User: The target is a dual specificity protein phosphatase family protein from Chloroflexota.

Target sequence: MRNIQGVSPQSLSQITPRLYVGGQQRKHGLARLEARGIQAVVNLRGESDDAARGVAPEHYLWLPTTDDAPPMVAELARAATFIATQIAAGRGVYIHCAAGVGRAPTTAAAYLVSTGVSPAEAWATVRQGRPFIRPTPPQIEIVSSFAQYLAIEKE

Starting minibinder: QKKKKEKKKDKNKALALANQLTKKLKKLAKKIKSGKYSRKDIKELFRIEVELSDIVREYFRNSELFEKFYKLVRKFDKVLVRALKKQ

The predicted pose of the binder on its target:
Amino acid sequence: MRNIQGVSPQSLSQITPRLYVGGQQRKHGLARLEARGIQAVVNLRGESDDAARGVAPEHYLWLPTTDDAPPMVAELARAATFIATQIAAGRGVYIHCAAGVGRAPTTAAAYLVSTGVSPAEAWATVRQGRPFIRPTPPQIEIVSSFAQYLAIEKE
Amino acid sequence: QKKKKEKKKDKNKALALANQLTKKLKKLAKKIKSGKYSRKDIKELFRIEVELSDIVREYFRNSELFEKFYKLVRKFDKVLVRALKKQ
Repeated sequence: MRNIQGVSPQSLSQITPRLYVGGQQRKHGLARLEARGIQAVVNLRGESDDAARGVAPEHYLWLPTTDDAPPMVAELARAATFIATQIAAGRGVYIHCAAGVGRAPTTAAAYLVSTGVSPAEAWATVRQGRPFIRPTPPQIEIVSSFAQYLAIEKE
Repeated sequence: QKKKKEKKKDKNKALALANQLTKKLKKLAKKIKSGKYSRKDIKELFRIEVELSDIVREYFRNSELFEKFYKLVRKFDKVLVRALKKQ
């Protein structure tokens, strides 16, 4: 894990070269990430909107999700498209919730599924980058449901 | 000035569309719950959820309408998830 000034290494995990998962950054944290090329943010906190707090970057997606609950399948699809677009543009993407152990890892796993890997491989990749994640059973299941939807969409 | 007036006109159109999509969502969810549905119905439910979610996030972010529509979409996403498990 790379130490970014003013950001604890344990609060930020790199999952792939341009994909990061973590918890809620402090007042200037998102700006520091942006300065380092992590210019896009996906926020899963239903209880807090970075844009309403005036700290969201230009490339920002808010997908409010109740803690311990899965994001909706529609939201995972939106997140996957947004993340793919940002990475294709050369931007790093930070996916966050409050503690970065449930909602955000789930969304990262769903994105990885959208790139063609299985749910099991997606979770393995996320856990390799952030070993202490604690997704709930519904959060694990929604990634499998998303994979099933993607298979149906291809038909 | 022109952008603000155009944005308000778009917001009014967005509300009308959101209400229309909500009615479609309710009818489709009832069909899916009845057990007499196809994969085409699953795809349509998903498409409506995406479109409604996008409208709500784009036009109603800091409004009581956000909470109302978001709860509706989340309620019907459970119908989608249940149907996906049966595939």

Advisor: Nothing here is measured in an assay; all structures and effects on binding are predictions.

User: Is the K43G+E49D variant predicted to bind the target worse?

Advisor: Yes, worse, so the starting design remains the running best. In the binder's second helix, Lys43 rests against target Ile152 and hydrogen-bonds to the backbone of target Glu155; glycine does neither. Binder Asp49 sits more firmly against target Ala74 than Glu49 does, and binder Arg57 gains a hydrogen bond to the target's Trp62 backbone. Losing the lysine may outweigh these gains, but the two replacements are not separated.

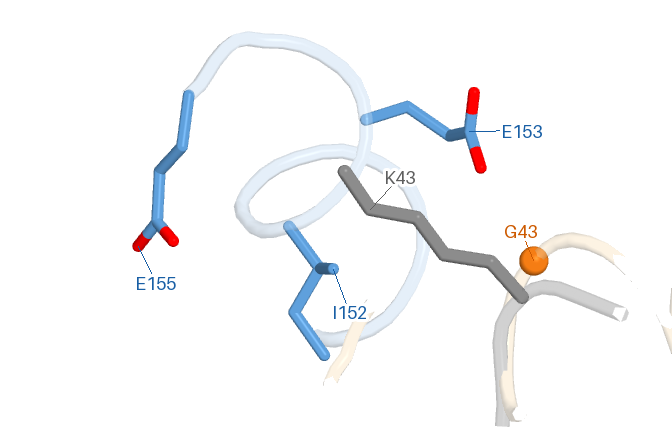
K43G beside target Ile152, Glu153 and Glu155, with the old side chain gray, the new one orange and target residues blue. Dashes in these pictures mark polar contacts in a single prediction; some don't hold up in repeat predictions, and the text doesn't count them.

User: What is your verdict on A18V+R39K: a predicted help, a hindrance, or neither?

Advisor: A help in the model, and both replacements enter the running best. Binder position 18, in the first helix, has no lasting contact with the target before or after. In the second helix, Lys39 does what arginine does, touching target Ile152 and forming a salt bridge with target Glu155. The contacts do not explain the gain.

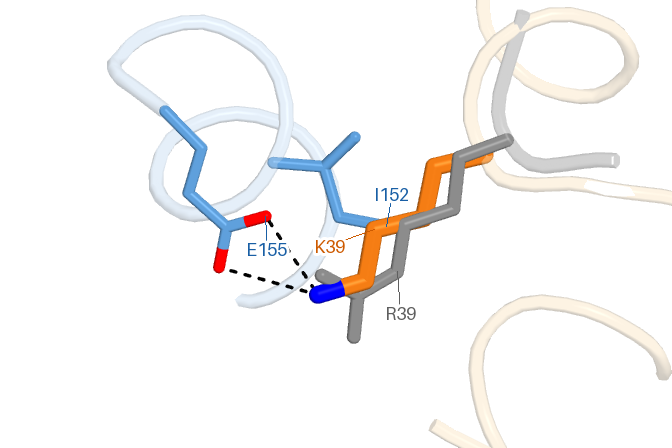
R39K with target Ile152 and Glu155.

User: Does K43L favour predicted binding or disfavour it?

Advisor: Neither, it seems, so Lys43 stays. In the running best, this lysine lies against target Ile152, while leucine reaches target Tyr149 as well. A lysine's hydrocarbon stem may serve this nonpolar patch about as well as leucine does.

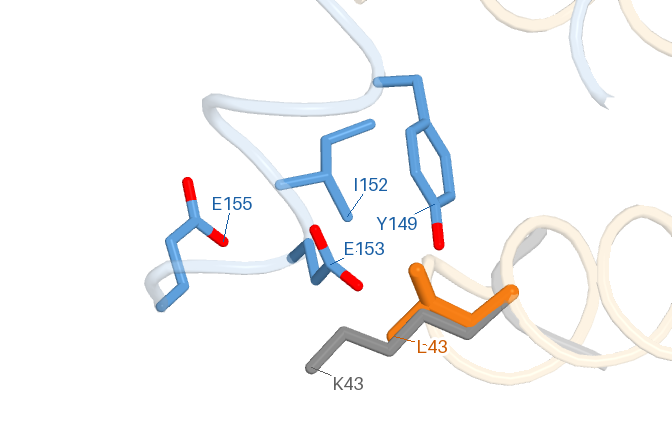
K43L near target Tyr149, Ile152, Glu153 and Glu155.

User: Is F46M+L84F expected to bind worse?

Advisor: Yes, worse, and the pair is dropped. Binder Phe46, in the second helix, covers target Val73, Ala74, Ala77 and Tyr149; methionine loses Ala77. In the third helix, Phe84 keeps leucine's contacts with target Ser145, Gln148 and Tyr149 and adds Ile152.

Elsewhere, binder Tyr70 loses its hydrogen bond to target Glu75, and binder Gln87 leaves target Ile152, though binder Ser53 and Asp77 gain contacts with target Arg78 and Val73, respectively. Flexible methionine may fill the patch less well than a ring, or the bulkier Phe84 may shift the fit.

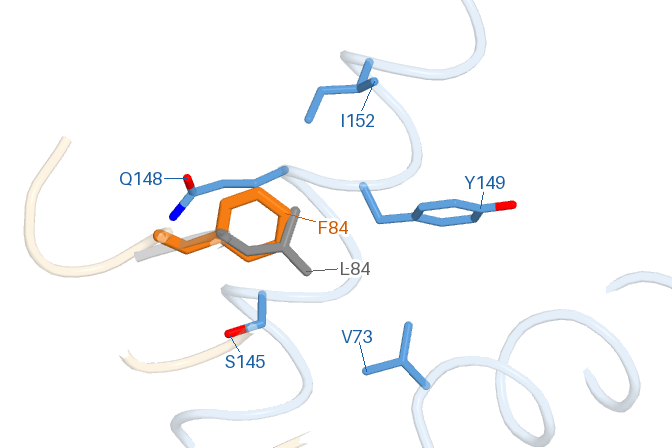
L84F among target Val73, Ser145, Gln148, Tyr149 and Ile152.

User: Is R57K a help, a hindrance, or neither for modelled binding?

Advisor: A large hindrance in the prediction, so Arg57 stays. From the binder's second helix, it touches target Pro64 and forms a salt bridge with target Glu75, despite the like charge of target Arg78 nearby. With lysine, the model finds no reliable placement for the binder. Since the charge is unchanged, arginine's reach and broad hydrogen-bonding tip probably matter.

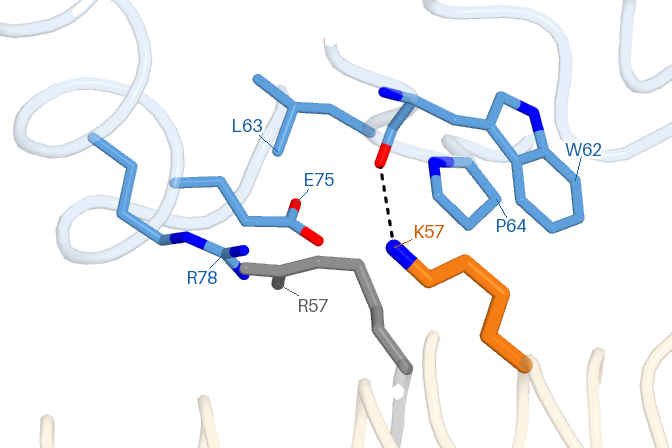
R57K with target Trp62, Leu63, Pro64, Glu75 and Arg78.

User: Does V50G+D77M favour or disfavour binding in the model?

Advisor: It strongly disfavours predicted binding, and the running best stands. Binder Val50, in the second helix, touches target Ala74. Binder Asp77, in the third, lies against target Met72 and hydrogen-bonds to the target's Val73 backbone. The variant has no dependable bound arrangement. Methionine is a poor substitute for a carboxylate as a hydrogen-bond acceptor, but this pair alone cannot assign blame.

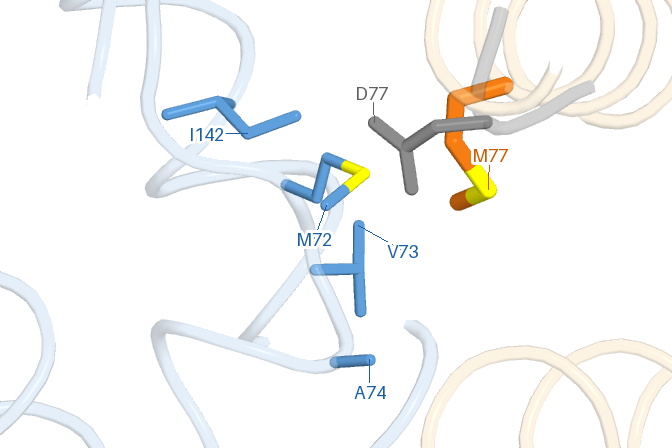
D77M, with the variant laid onto the earlier design's pose, beside target Met72, Val73, Ala74 and Ile142.

User: Is V50G alone predicted to bind worse?

Advisor: No, better, and it joins the running best. Valine's contact with target Ala74 gives way to a hydrogen bond between the binder's Gly50 backbone and target Arg78. Binder Glu49 gains a hydrogen bond to the target's Ala74 backbone, and binder Ser53 one to target Glu75, while binder Lys85 leaves target Glu141. Removing the side chain may let the helix settle closer. This also points to D77M as the likely problem in the previous pair.

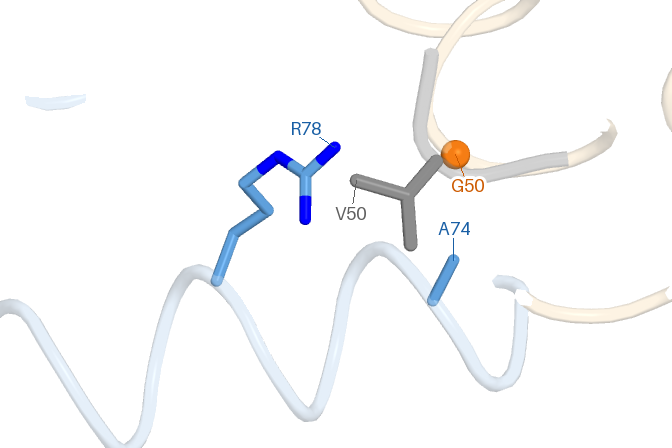
V50G with target Ala74 and Arg78.

User: What about F46H: a predicted help, a hindrance, or neither?

Advisor: A large hindrance to modelled binding, so Phe46 stays. Its ring covers target Val73, Ala74, Ala77 and Tyr149, whereas the histidine variant cannot be placed with confidence. A smaller, more polar ring probably suits this hydrophobic surface poorly.

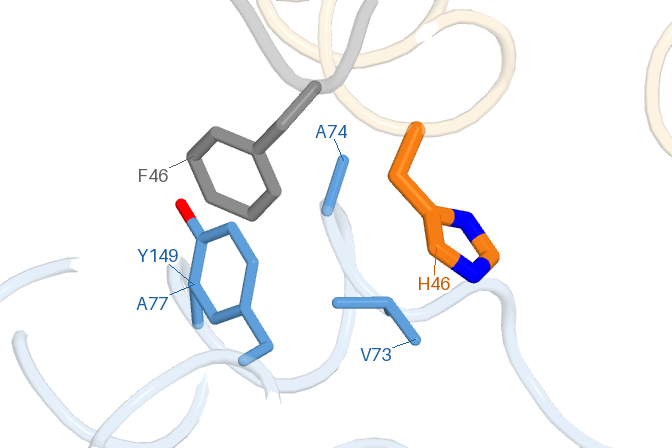
F46H among target Val73, Ala74, Ala77 and Tyr149.

User: Does Y70F+L84K favour computed binding or disfavour it?

Advisor: It disfavours it heavily in the model, and neither replacement is kept. Binder Tyr70, in the third helix, touches target Pro64 and Met72 and hydrogen-bonds to the target backbone at Pro64 and Thr66. Phenylalanine lacks the hydroxyl for those bonds, while lysine brings a charge to where binder Leu84 meets target Ser145, Gln148 and Tyr149. Either could explain why no convincing complex emerges.

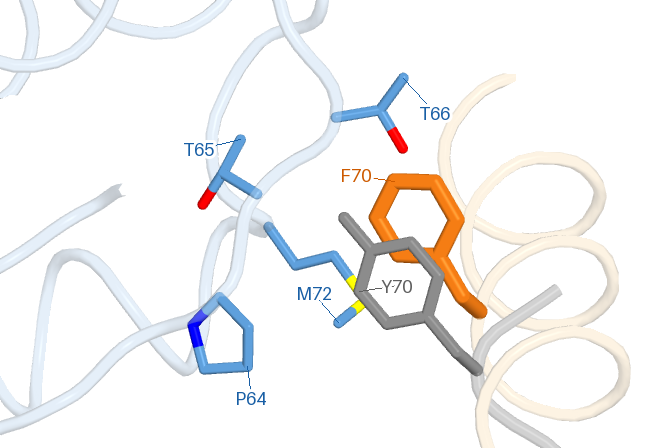
Y70F, with the variant laid onto the earlier design's pose, near target Pro64, Thr65, Thr66 and Met72.

User: Is the E49Y+R61K variant expected to bind worse?

Advisor: Yes, far worse, so it is set aside. Binder Tyr49 still touches target Ala74, but exchanges glutamate's hydrogen bond to that backbone for one to target Glu75. In a binder loop, Lys61 preserves arginine's salt bridge with target Asp49 and its contact with target Trp62. Binder Arg57 loses target Pro64, while binder Lys43 gains target Glu153. The lost backbone bond may matter, but these modest shifts hardly explain so large a drop.

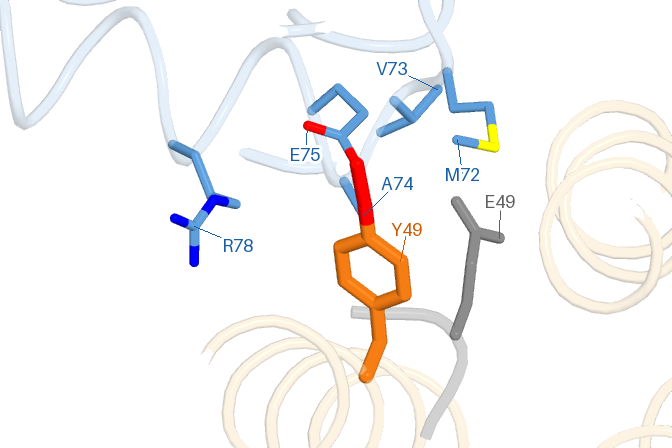
E49Y with target Met72, Val73, Ala74, Glu75 and Arg78.

User: And the predicted verdict on L84S: help, hindrance, or neither?

Advisor: A large hindrance, so Leu84 stays. Leucine lies against target Ser145, Gln148 and Tyr149, and with serine the binder's modelled position becomes uncertain. Small, polar serine presumably lacks the nonpolar bulk to hold down this end of the third helix.

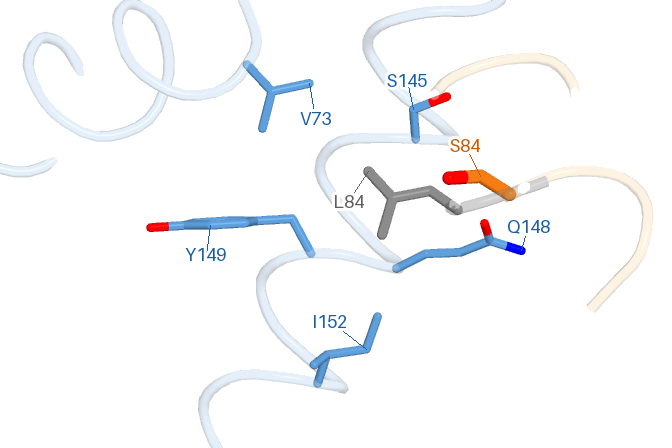
L84S near target Val73, Ser145, Gln148, Tyr149 and Ile152.

User: Does Y70H+D77G favour predicted binding or disfavour it?

Advisor: It disfavours it sharply, leaving the running best unchanged. Binder His70 keeps the hydrogen bond to the target's Pro64 backbone, but loses the one to Thr66 and tyrosine's packing against Pro64 and Met72. Binder Gly77 gives up aspartate's hold on target Met72 and Val73. Farther off, binder Lys39 and Ile42 leave target Ile152, and binder Glu49 loses its bond to target Ala74. The interface seems to loosen widely, though each replacement's share is unknown.

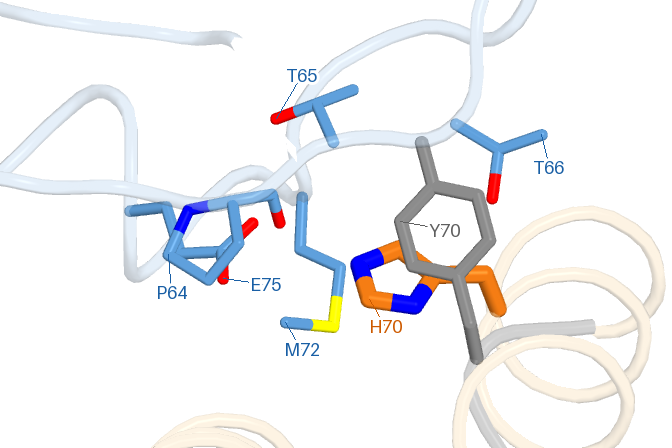
Y70H, with the old binder laid onto the new pose, beside target Pro64, Thr65, Thr66, Met72 and Glu75.

User: Is the binder's V73L variant predicted to bind worse?

Advisor: No, better, and it becomes the running best. Both side chains reach from the third helix to target Met72, and the longer leucine may fit more snugly against it. Binder Glu49 now touches that methionine too, and binder Phe66 gains target Trp62. Binder Arg74 moves its hydrogen bond along the target backbone from Pro70 to Pro64, while binder Ser53 loses its bond to target Glu75.

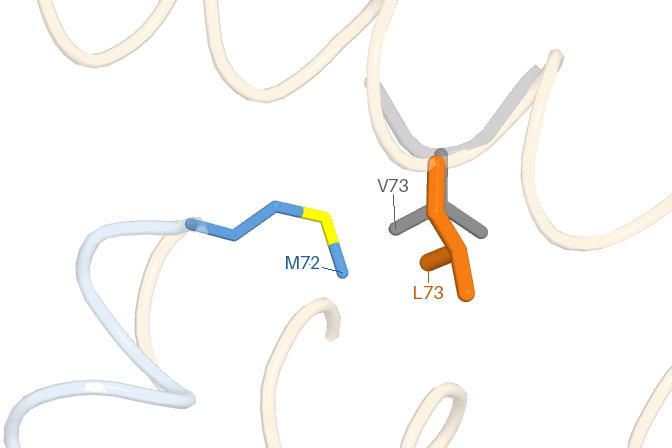
V73L beside target Met72.

User: How do you judge L84I for predicted binding: a help, a hindrance, or neither?

Advisor: Neither, really, so leucine stays. Isoleucine keeps target Ser145, Gln148 and Tyr149 and trades target Val73 for Ile152. Binder Lys43 gains target Glu153, while binder Val81 loses target Ser145. An aliphatic side chain of this size appears to serve in either shape.

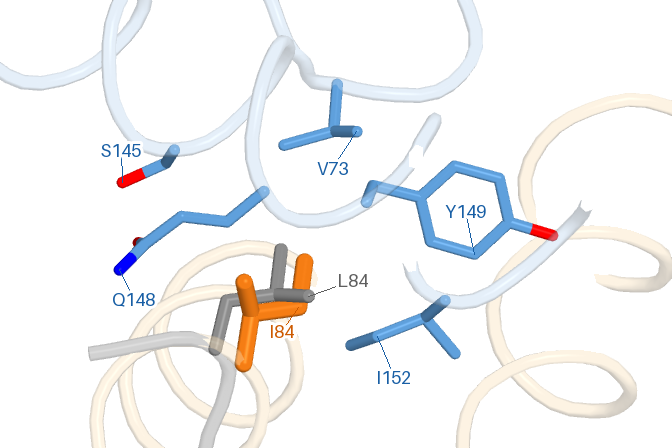
L84I with target Val73, Ser145, Gln148, Tyr149 and Ile152.

User: Does E51G favour modelled binding or disfavour it?

Advisor: Neither, it seems, and Glu51 is retained. This residue of the binder's second helix only grazes target Arg78, and glycine makes no consistent contact, so there is probably little to lose.

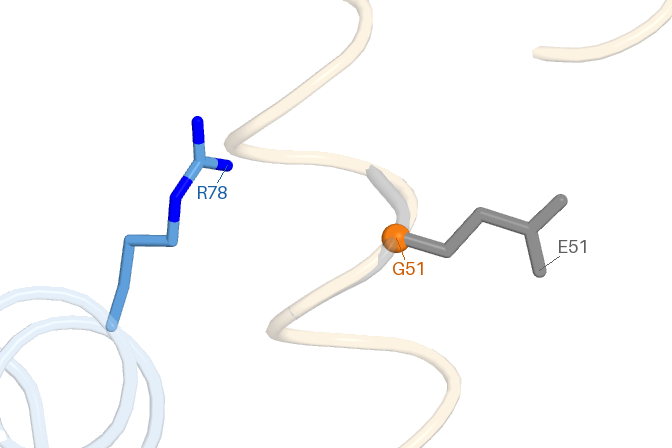
E51G near target Arg78.

User: Is F46W+R57L expected to bind worse?

Advisor: Yes, far worse, and it is not carried forward. Binder Trp46 keeps phenylalanine's contacts and adds a hydrogen bond to target Tyr149. Binder Leu57 touches target Trp62 and Pro64, but lacks arginine's salt bridge to Glu75, its bond to the Trp62 backbone and its contact with Leu63. Binder Ile42 also loses target Ile152, and binder Glu49 loses target Met72 and its bond to Ala74. Given R57K, the missing arginine is a plausible cause, though tryptophan's bulk may contribute.

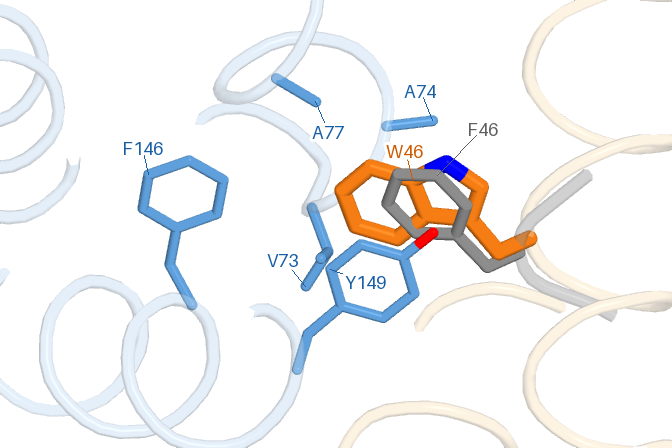
F46W among target Val73, Ala74, Ala77, Phe146 and Tyr149.

User: Is K78G a predicted help, a hindrance, or neither?

Advisor: Neither, really, so the binder keeps Lys78. Neither lysine nor glycine at this third-helix position steadily engages the target, which fits the lack of effect.

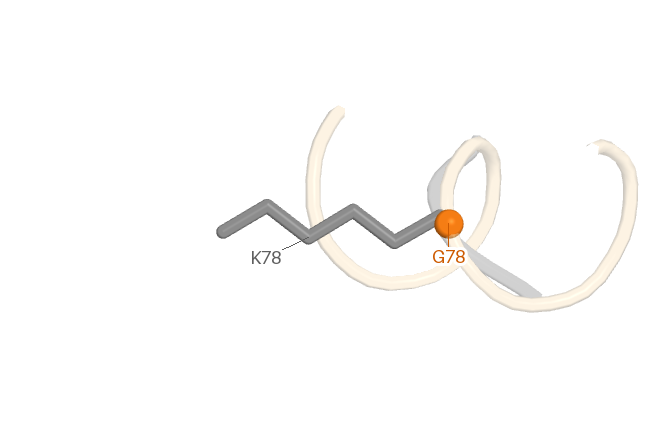
K78G, with no target residue close enough to be drawn.

User: Which design comes out best overall?

Advisor: The one carrying A18V+R39K+V50G+V73L, which is predicted to bind far better than the start and has a confidently modelled interface.

Its sequence: QKKKKEKKKDKNKALALVNQLTKKLKKLAKKIKSGKYSKKDIKELFRIEGELSDIVREYFRNSELFEKFYKLLRKFDKVLVRALKKQ

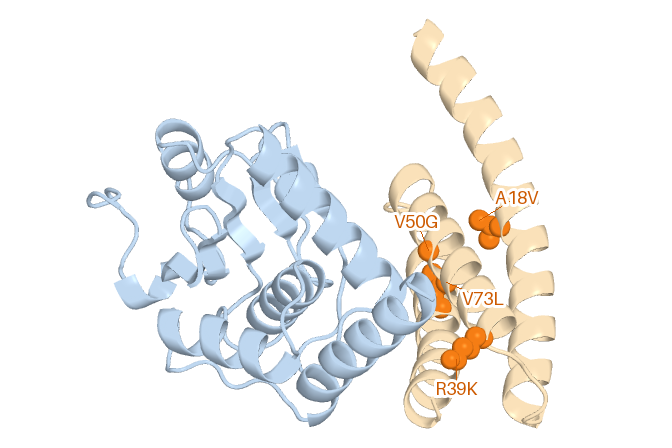
The whole final complex, with the target pale blue, the binder pale orange and side chains that differ from the start as orange spheres.

User: What does this target want from a binder?

Advisor: The predictions favour hydrophobic anchors on the binder's second and third helices: phenylalanine at 46 over target Val73, Ala74, Ala77 and Tyr149, leucine at 73 against target Met72, and leucine or isoleucine at 84 beside target Ser145, Gln148 and Tyr149. Glycine is preferred to valine at binder position 50, perhaps because it leaves room.

Among polar binder residues, they favour Arg57, paired with target Glu75, and probably Asp77, bonded to the target's Val73 backbone. Binder Glu49, Arg61 and Tyr70 look worth keeping, though that evidence comes from paired replacements, as does the support for Val18 and Lys39. Binder position 43 tolerates leucine, and 51 and 78 tolerate glycine.

The predictions argue against smaller, polar substitutes at binder positions 46 and 84, and against assuming that lysine can stand in for arginine at 57 just because the charge matches.